# Fitting a nanobody to a bacterial GYD domain

A methionine juts from a helix in the middle of this binding site, offering a flexible, greasy side chain for a binder to surround. It belongs to a bacterial protein of the GYD domain superfamily, and our binder is a nanobody.

Target sequence: MPTYVMLSKLTEAGRKTVKKKPARTKEVNKEIEAMGGKVLAQYAVLGPYDYISVVEARDNETIARISMELGSRGTVEIMTLAAVSL

Starting nanobody: ELQLVESGGGLVQAGGSLTVSCAASGFTFSSSYLGWSRQAPGKERELVAMIDKGGRTYYADTVEGRFTISRDNAKNTLYLQMNSLKPEDTAMYYCVAFVFHQDGRLEYSRMYWGQGTQVTVSG

The two are predicted to dock like this:
């Protein structure tokens, strides 16, 4: 099953949401799972992005749906990388 | 350069219809995943419709049966036909594209947004 790396950067609205709702990340991971993604690993990081999520999904259509659903909320900007195993 | 330009917004009475359009350039439109998102005053932005590169569609429950997303790959244009409009459909409507890029062996995607077009439904 293909693996993807989602690089997420919080928007201004997203930073407010995280402050108000500290458990929001767990809720988002449940939503990803409901859309057919499996979260293999997730990190809060320092730098130009705020989160890295490693997600298995069946195909590009599935990861595109996940990315658009999450990103369309206006709380994160998402770059999604297709990954290959070494 | 990648551009998404929405048009067709305006004022319409409840029960009416309106079509909004998104003209796209600077990427391969036919291989992209496209959608419409909206943000009503005081609400979070939500994805209302999505269309994949093969023409398969998805709709939010709040608009299913009333809204129709379509794409014209020859004109690089995305449409949203909105019927049976309600005051709660009042929002800024945004074109969104999920675009795959290739940089050497790296395949990645990014989401791009237009500036939005205002739709106002009065009762």
């Amino acid at each position: 099953m293909p693996t993807y790396v989602m690089l997420s950067k919080l928007t201004e609205a997203g930073r407010k949401t995280v402050k108000k709702k500290p458990a929001r990340t767990k809720e988002v991971n449940k939503e990803i799972e409901a859309m057919g993604g499996k979260v293999l690993a997730q990190y809060a990081v320092l730098g130009p992005y705020d989160y890295i999520s490693v997600v298995e999904a069946r195909d590009n259509e599935t990861i595109a749906r996940i990315s658009m659903e999450l990103g369309s909320r206006g709380t994160v900007e998402i770059m999604t990388l297709a990954a290959v195993s070494l | 350069e990648l551009q998404l330009v929405e048009s067709g917004g305006g004022l319409v009475q409840a029960g009416g219809s309106l079509t909004v359009s998104c003209a796209a350039s600077g990427f391969t439109f036919s291989s992209s995943y496209l959608g419409w998102s909206r943000q009503a005053p005081g609400k979070e932005r939500e994805l209302v419709a999505m269309i994949d590169k093969g023409g398969r569609t998805y709709y939010a429950d709040t608009v299913e049966g009333r809204f129709t997303i379509s794409r014209d790959n020859a004109k690089n244009t995305l449409y949203l036909q909105m019927n049976s409009l309600k005051p709660e459909d009042t929002a800024m409507y945004y074109c969104v594209a999920f675009v795959f890029h290739q940089d050497g062996r790296l395949e990645y995607s990014r989401m791009y947004w237009g500036q939005g077009t205002q739709v106002t439904v009065s009762g």

Residues are numbered sequentially along each chain, without an antibody scheme. Every structure and outcome here is computed, and none is measured.

The methionine is target M68, initially surrounded by binder L47, M50, V96, F98 and M111. Nearby, the nanobody's third binding loop, CDR3, pairs its backbone with a target strand at T80.

## 1. R110S

In this model, R110S appears to leave the nanobody about as good at binding as before. The CDR3 arginine rests against target M79, whereas serine only grazes target I78 and M79. That packing seems dispensable here, and the start remains the best design so far.

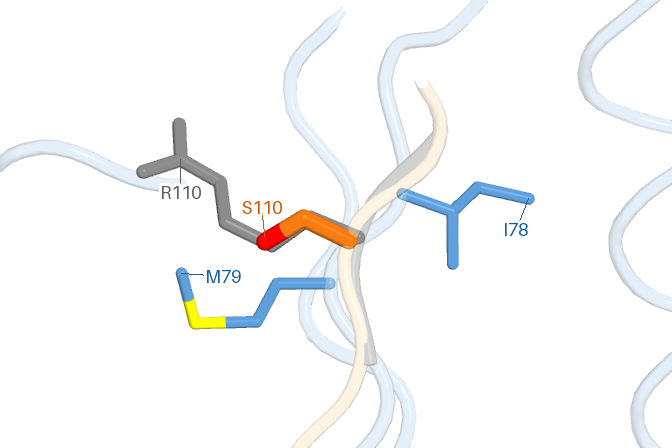
R110S, with the old side chain in gray, the new one in orange, and target I78 and M79 in blue. Here and below, any dashes link polar atoms that lie close in one sampled model; a bond that most other predictions lack is treated as absent in the text.

## 2. F100W

With F100W, the complex is predicted to be more stable. In CDR3, phenylalanine touches only target N60, while tryptophan also reaches Y4, T80 and A82. Its larger ring probably helps by bridging the helix and the neighboring strands. F100W is carried forward.

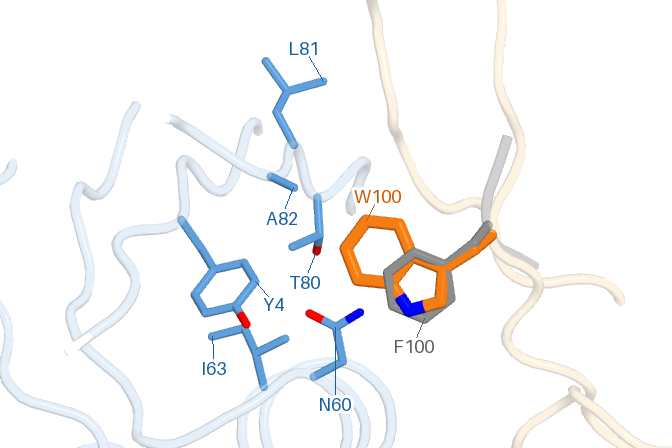
F100W with target Y4, N60, T80 and A82.

## 3. M50Y

Our screen predicts that M50Y leaves binding essentially unchanged. Methionine at this CDR2 position lies against target A64, R65 and M68. Tyrosine keeps R65 and M68 but gives up A64, so the ring offers no evident advantage. M50 stays.

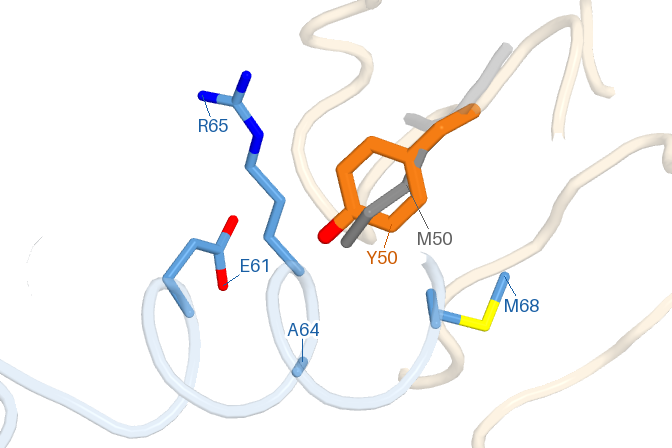
M50Y beside target A64, R65 and M68.

## 4. Y58D

After Y58D, the predicted affinity is about the same. The CDR2 tyrosine leans on target R65, and aspartate forms a salt bridge with it instead. Binder M50 and V96 lose touch with target A64 and M68, respectively, which may offset the new attraction. Y58 is retained.

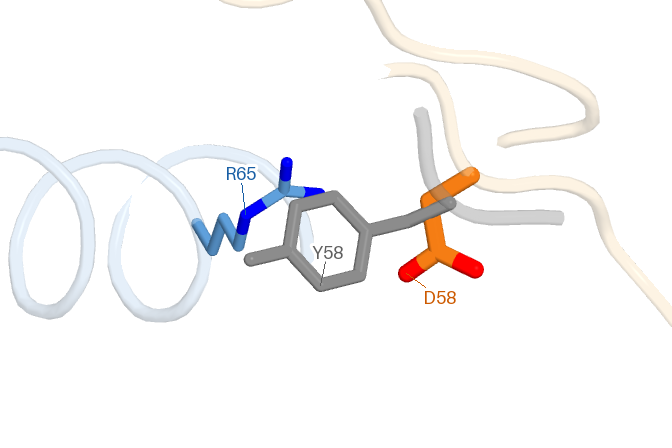
Y58D next to target R65.

## 5. Y33E

Y33E appears to make the modelled nanobody better at binding. In CDR1, tyrosine hydrogen-bonds to target E61 and touches A64. Glutamate still touches both but puts like charges together, so its own contacts do not explain the gain.

The benefit may arise nearby: binder K53 gains a salt bridge to target E61, and binder R45 a hydrogen bond to the backbone of target S72. Y33E joins F100W in the best design so far.

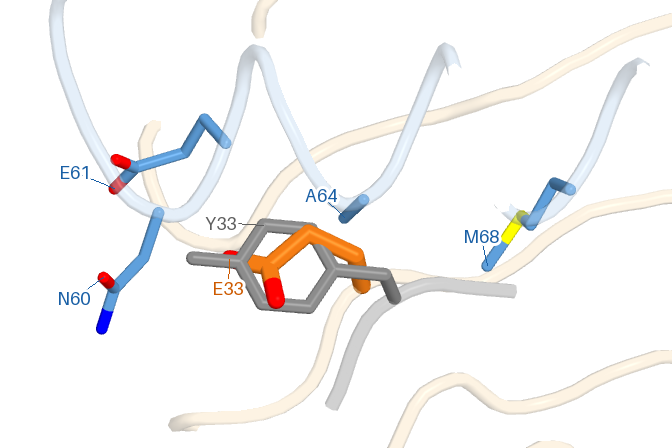
Y33E with target E61 and A64.

## 6. R110Y

If the binder acquires R110Y, the complex is expected to be less stable. Tyrosine settles against target M79, which arginine only brushes in this background. However, binder S109 loses a hydrogen bond to the backbone of target T80, and binder E107 loses its packing against target A82. The ring may disturb how CDR3 lies along the strand, and R110 stays.

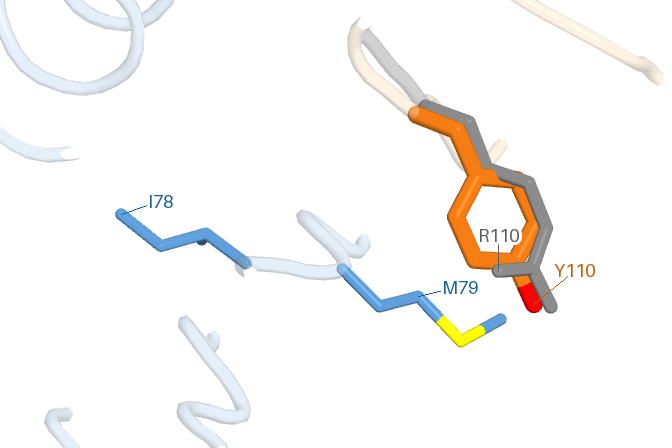
R110Y beside target I78 and M79.

## 7. R56W

In our screen, R56W is predicted to weaken binding. The CDR2 arginine sits near the target's R58, so replacing it removes a possible repulsion. Yet tryptophan finds no lasting contact, and binder R45 loses its hydrogen bond to target S72. The cost may be indirect, and the substitution is dropped.

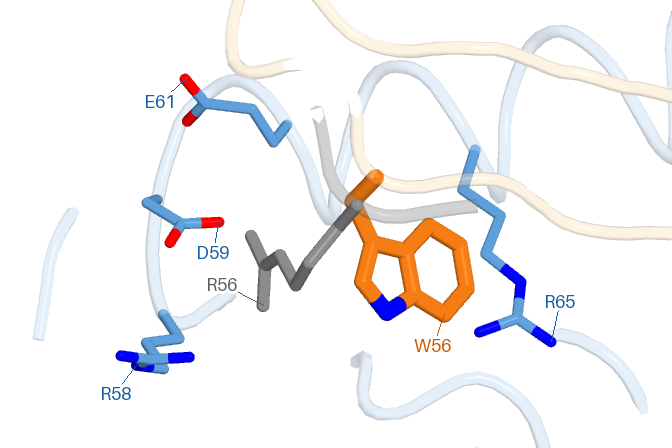
R56W with target R58, D59, E61 and R65.

## 8. F98V

After F98V, the computed affinity is higher. This CDR3 phenylalanine spans target I63, A64, S67 and M68, while valine touches just A64 and M68.

Elsewhere in the loop, binder L106 reaches target V84, binder E107 hydrogen-bonds to target N60, and binder R110 settles on target M79. A smaller hydrophobic side chain plausibly lets the rest of CDR3 seat better. The best design so far becomes Y33E+F98V+F100W.

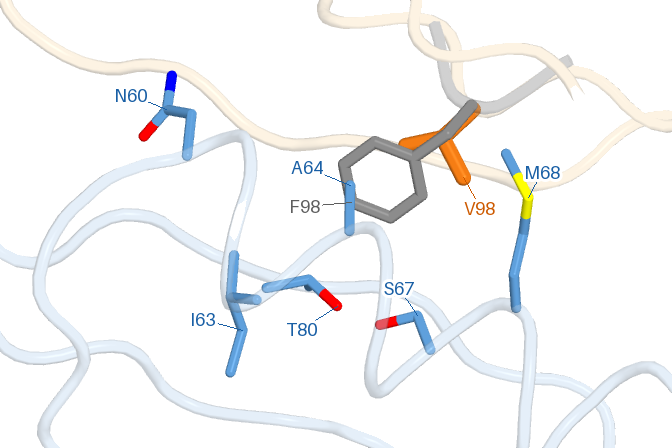
F98V with target I63, A64, S67 and M68.

## 9. D52H

In this model, D52H leaves the nanobody worse at binding. Either residue at this CDR2 position touches target E61, but with histidine, neighboring binder K53 loses its packing and salt bridge there. The acidic side chain may help position the lysine, and D52 is kept.

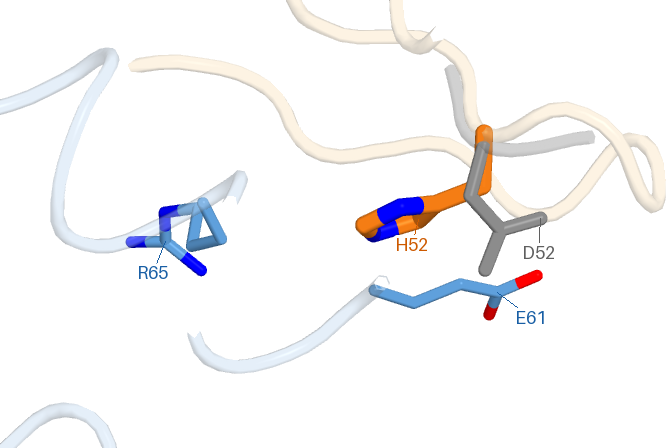
D52H near target E61 and R65.

## 10. W100Y

With W100Y, the modelled complex is less stable. Tryptophan now lies against target Y4, N60 and I63, and tyrosine keeps only N60. Binder L106 and E107 also lose their links to target V84 and N60. The smaller ring seems unable to cover this patch, so W100 stays.

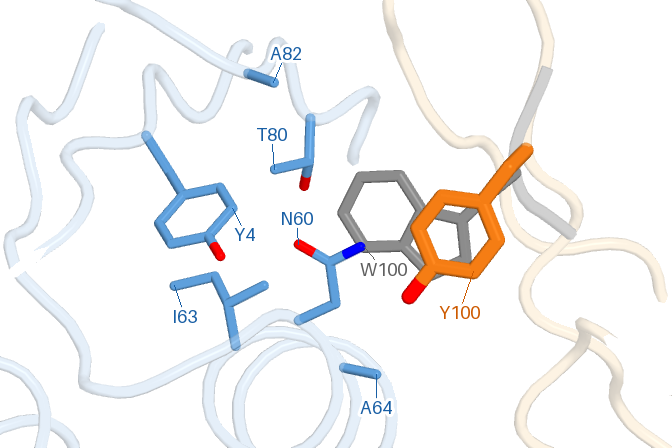
W100Y with target Y4, N60 and I63.

## 11. V98W

The screen predicts that V98W weakens binding sharply. Tryptophan retains valine's contacts with target A64 and M68 and adds I63 and T80. Meanwhile binder W100 loses target I63, and the loop's links to target V84 and, through E107, N60 disappear. Bulk here probably crowds out useful neighbors. V98 is retained.

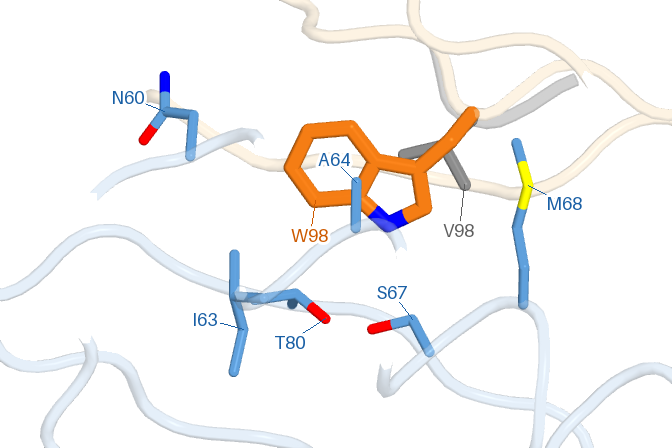
V98W among target I63, A64, M68 and T80.

## 12. W100L

After W100L, the predicted affinity is much lower. Leucine gives up target Y4, N60 and I63 without finding a stable partner, and binder S37 loses its hydrogen bond to target S72. Hydrophobicity alone seems insufficient without tryptophan's reach, and the variant is set aside.

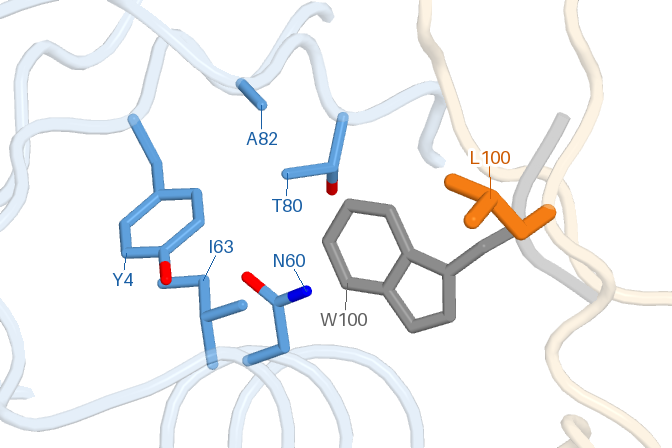
W100L with target Y4, N60 and I63.

## 13. D52E

D52E appears to leave the modelled nanobody no better or worse at binding. Glutamate touches target E61 as aspartate does, and the surrounding contacts hold. Alongside the histidine result, this suggests that charge matters more than length here. D52 stays.

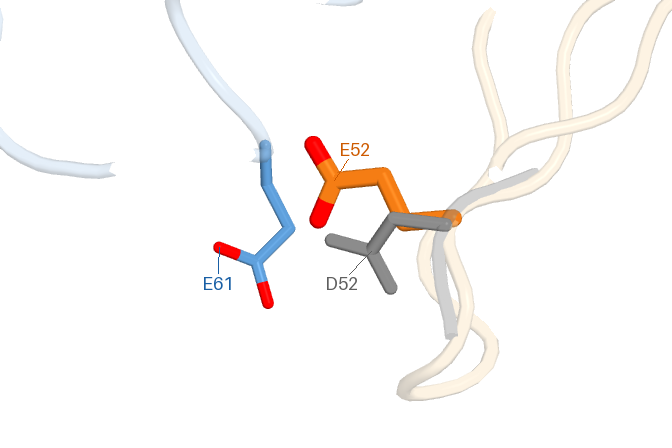
D52E beside target E61.

## 14. R110M

Assuming the binder acquires R110M, the complex is expected to be less stable. Methionine merely skims target I78 and M79, where arginine now rests against M79. Binder S37 and L106 also lose their links to target S72 and V84. Serine's similarly light touch is tolerated in the starting design, so the effect may depend on background. R110 is kept.

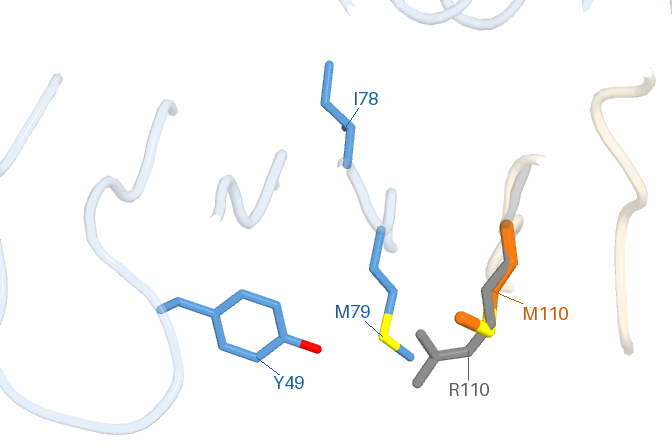
R110M with target Y49, I78 and M79.

## 15. Y58V

Our screen predicts weaker binding for Y58V. Tyrosine lies against target R65, but valine makes no consistent contact. Target R65 instead pairs with binder D52 and comes near the like charge of binder R56. Since aspartate is tolerated at binder position 58, engaging R65 by either packing or charge may be what counts. Y58 stays.

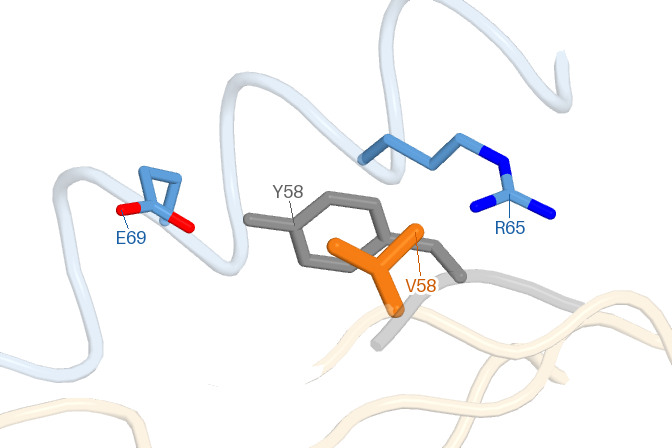
Y58V near target R65 and E69.

## 16. W100F

After W100F, the computed affinity is far lower. Phenylalanine touches target N60 and A64 but loses Y4 and I63, while binder L106 and M111 part from target V84 and I78. Restoring the original residue supports the idea that tryptophan's broad ring anchors the loop. W100 is retained.

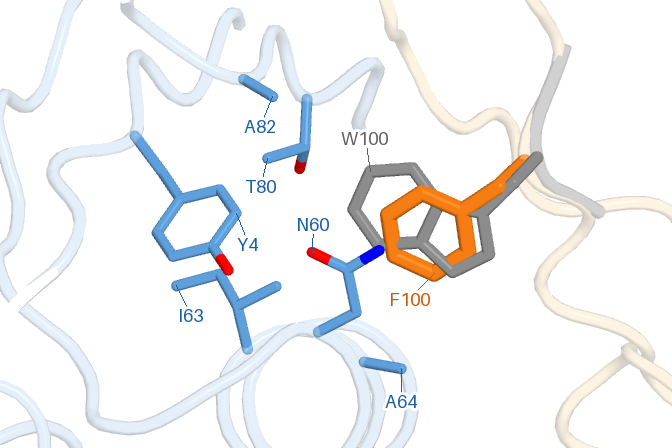
W100F with target Y4, N60, I63 and A64.

## What this target wants from a binder

The best design overall is Y33E+F98V+F100W. It is predicted to bind far better than the start, and its interface is modelled with confidence.

Final nanobody: ELQLVESGGGLVQAGGSLTVSCAASGFTFSSSELGWSRQAPGKERELVAMIDKGGRTYYADTVEGRFTISRDNAKNTLYLQMNSLKPEDTAMYYCVAVVWHQDGRLEYSRMYWGQGTQVTVSG

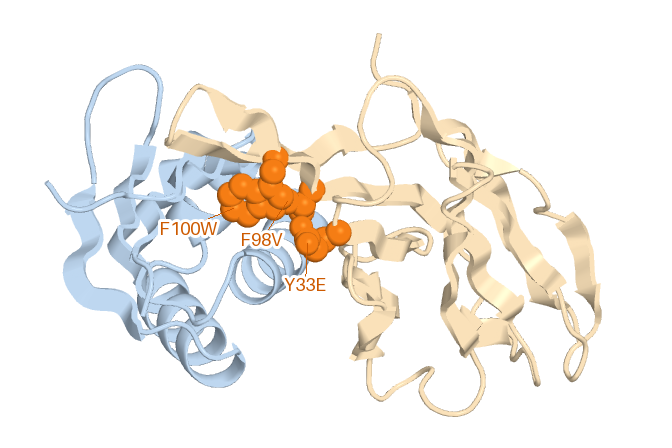
The final complex, with the target in pale blue, the binder in pale orange, and the side chains changed by Y33E+F98V+F100W as orange spheres.

The predictions favor bulk in carefully chosen places. Binder position 100 calls for tryptophan against target Y4, N60 and I63, while position 98 does best with a compact valine over target A64 and M68. Binder L47, M50 and V96 complete the hydrophobic surround of that methionine, and binder E107 and S109 pair their backbones with target A82 and T80.

Around target E61, the predictions favor glutamate over tyrosine at binder position 33 and an acid at 52, with binder K53 supplying the salt bridge. Binder position 58 suits a side chain that engages target R65, and nothing tried improves on arginine at binder position 110.

The choices to avoid in the binder are smaller side chains at 100, large rings at 98, histidine at 52, tryptophan at 56, valine at 58, and tyrosine or methionine at 110. In these models, a side chain's effect on its neighbors often seems to matter as much as what it touches itself.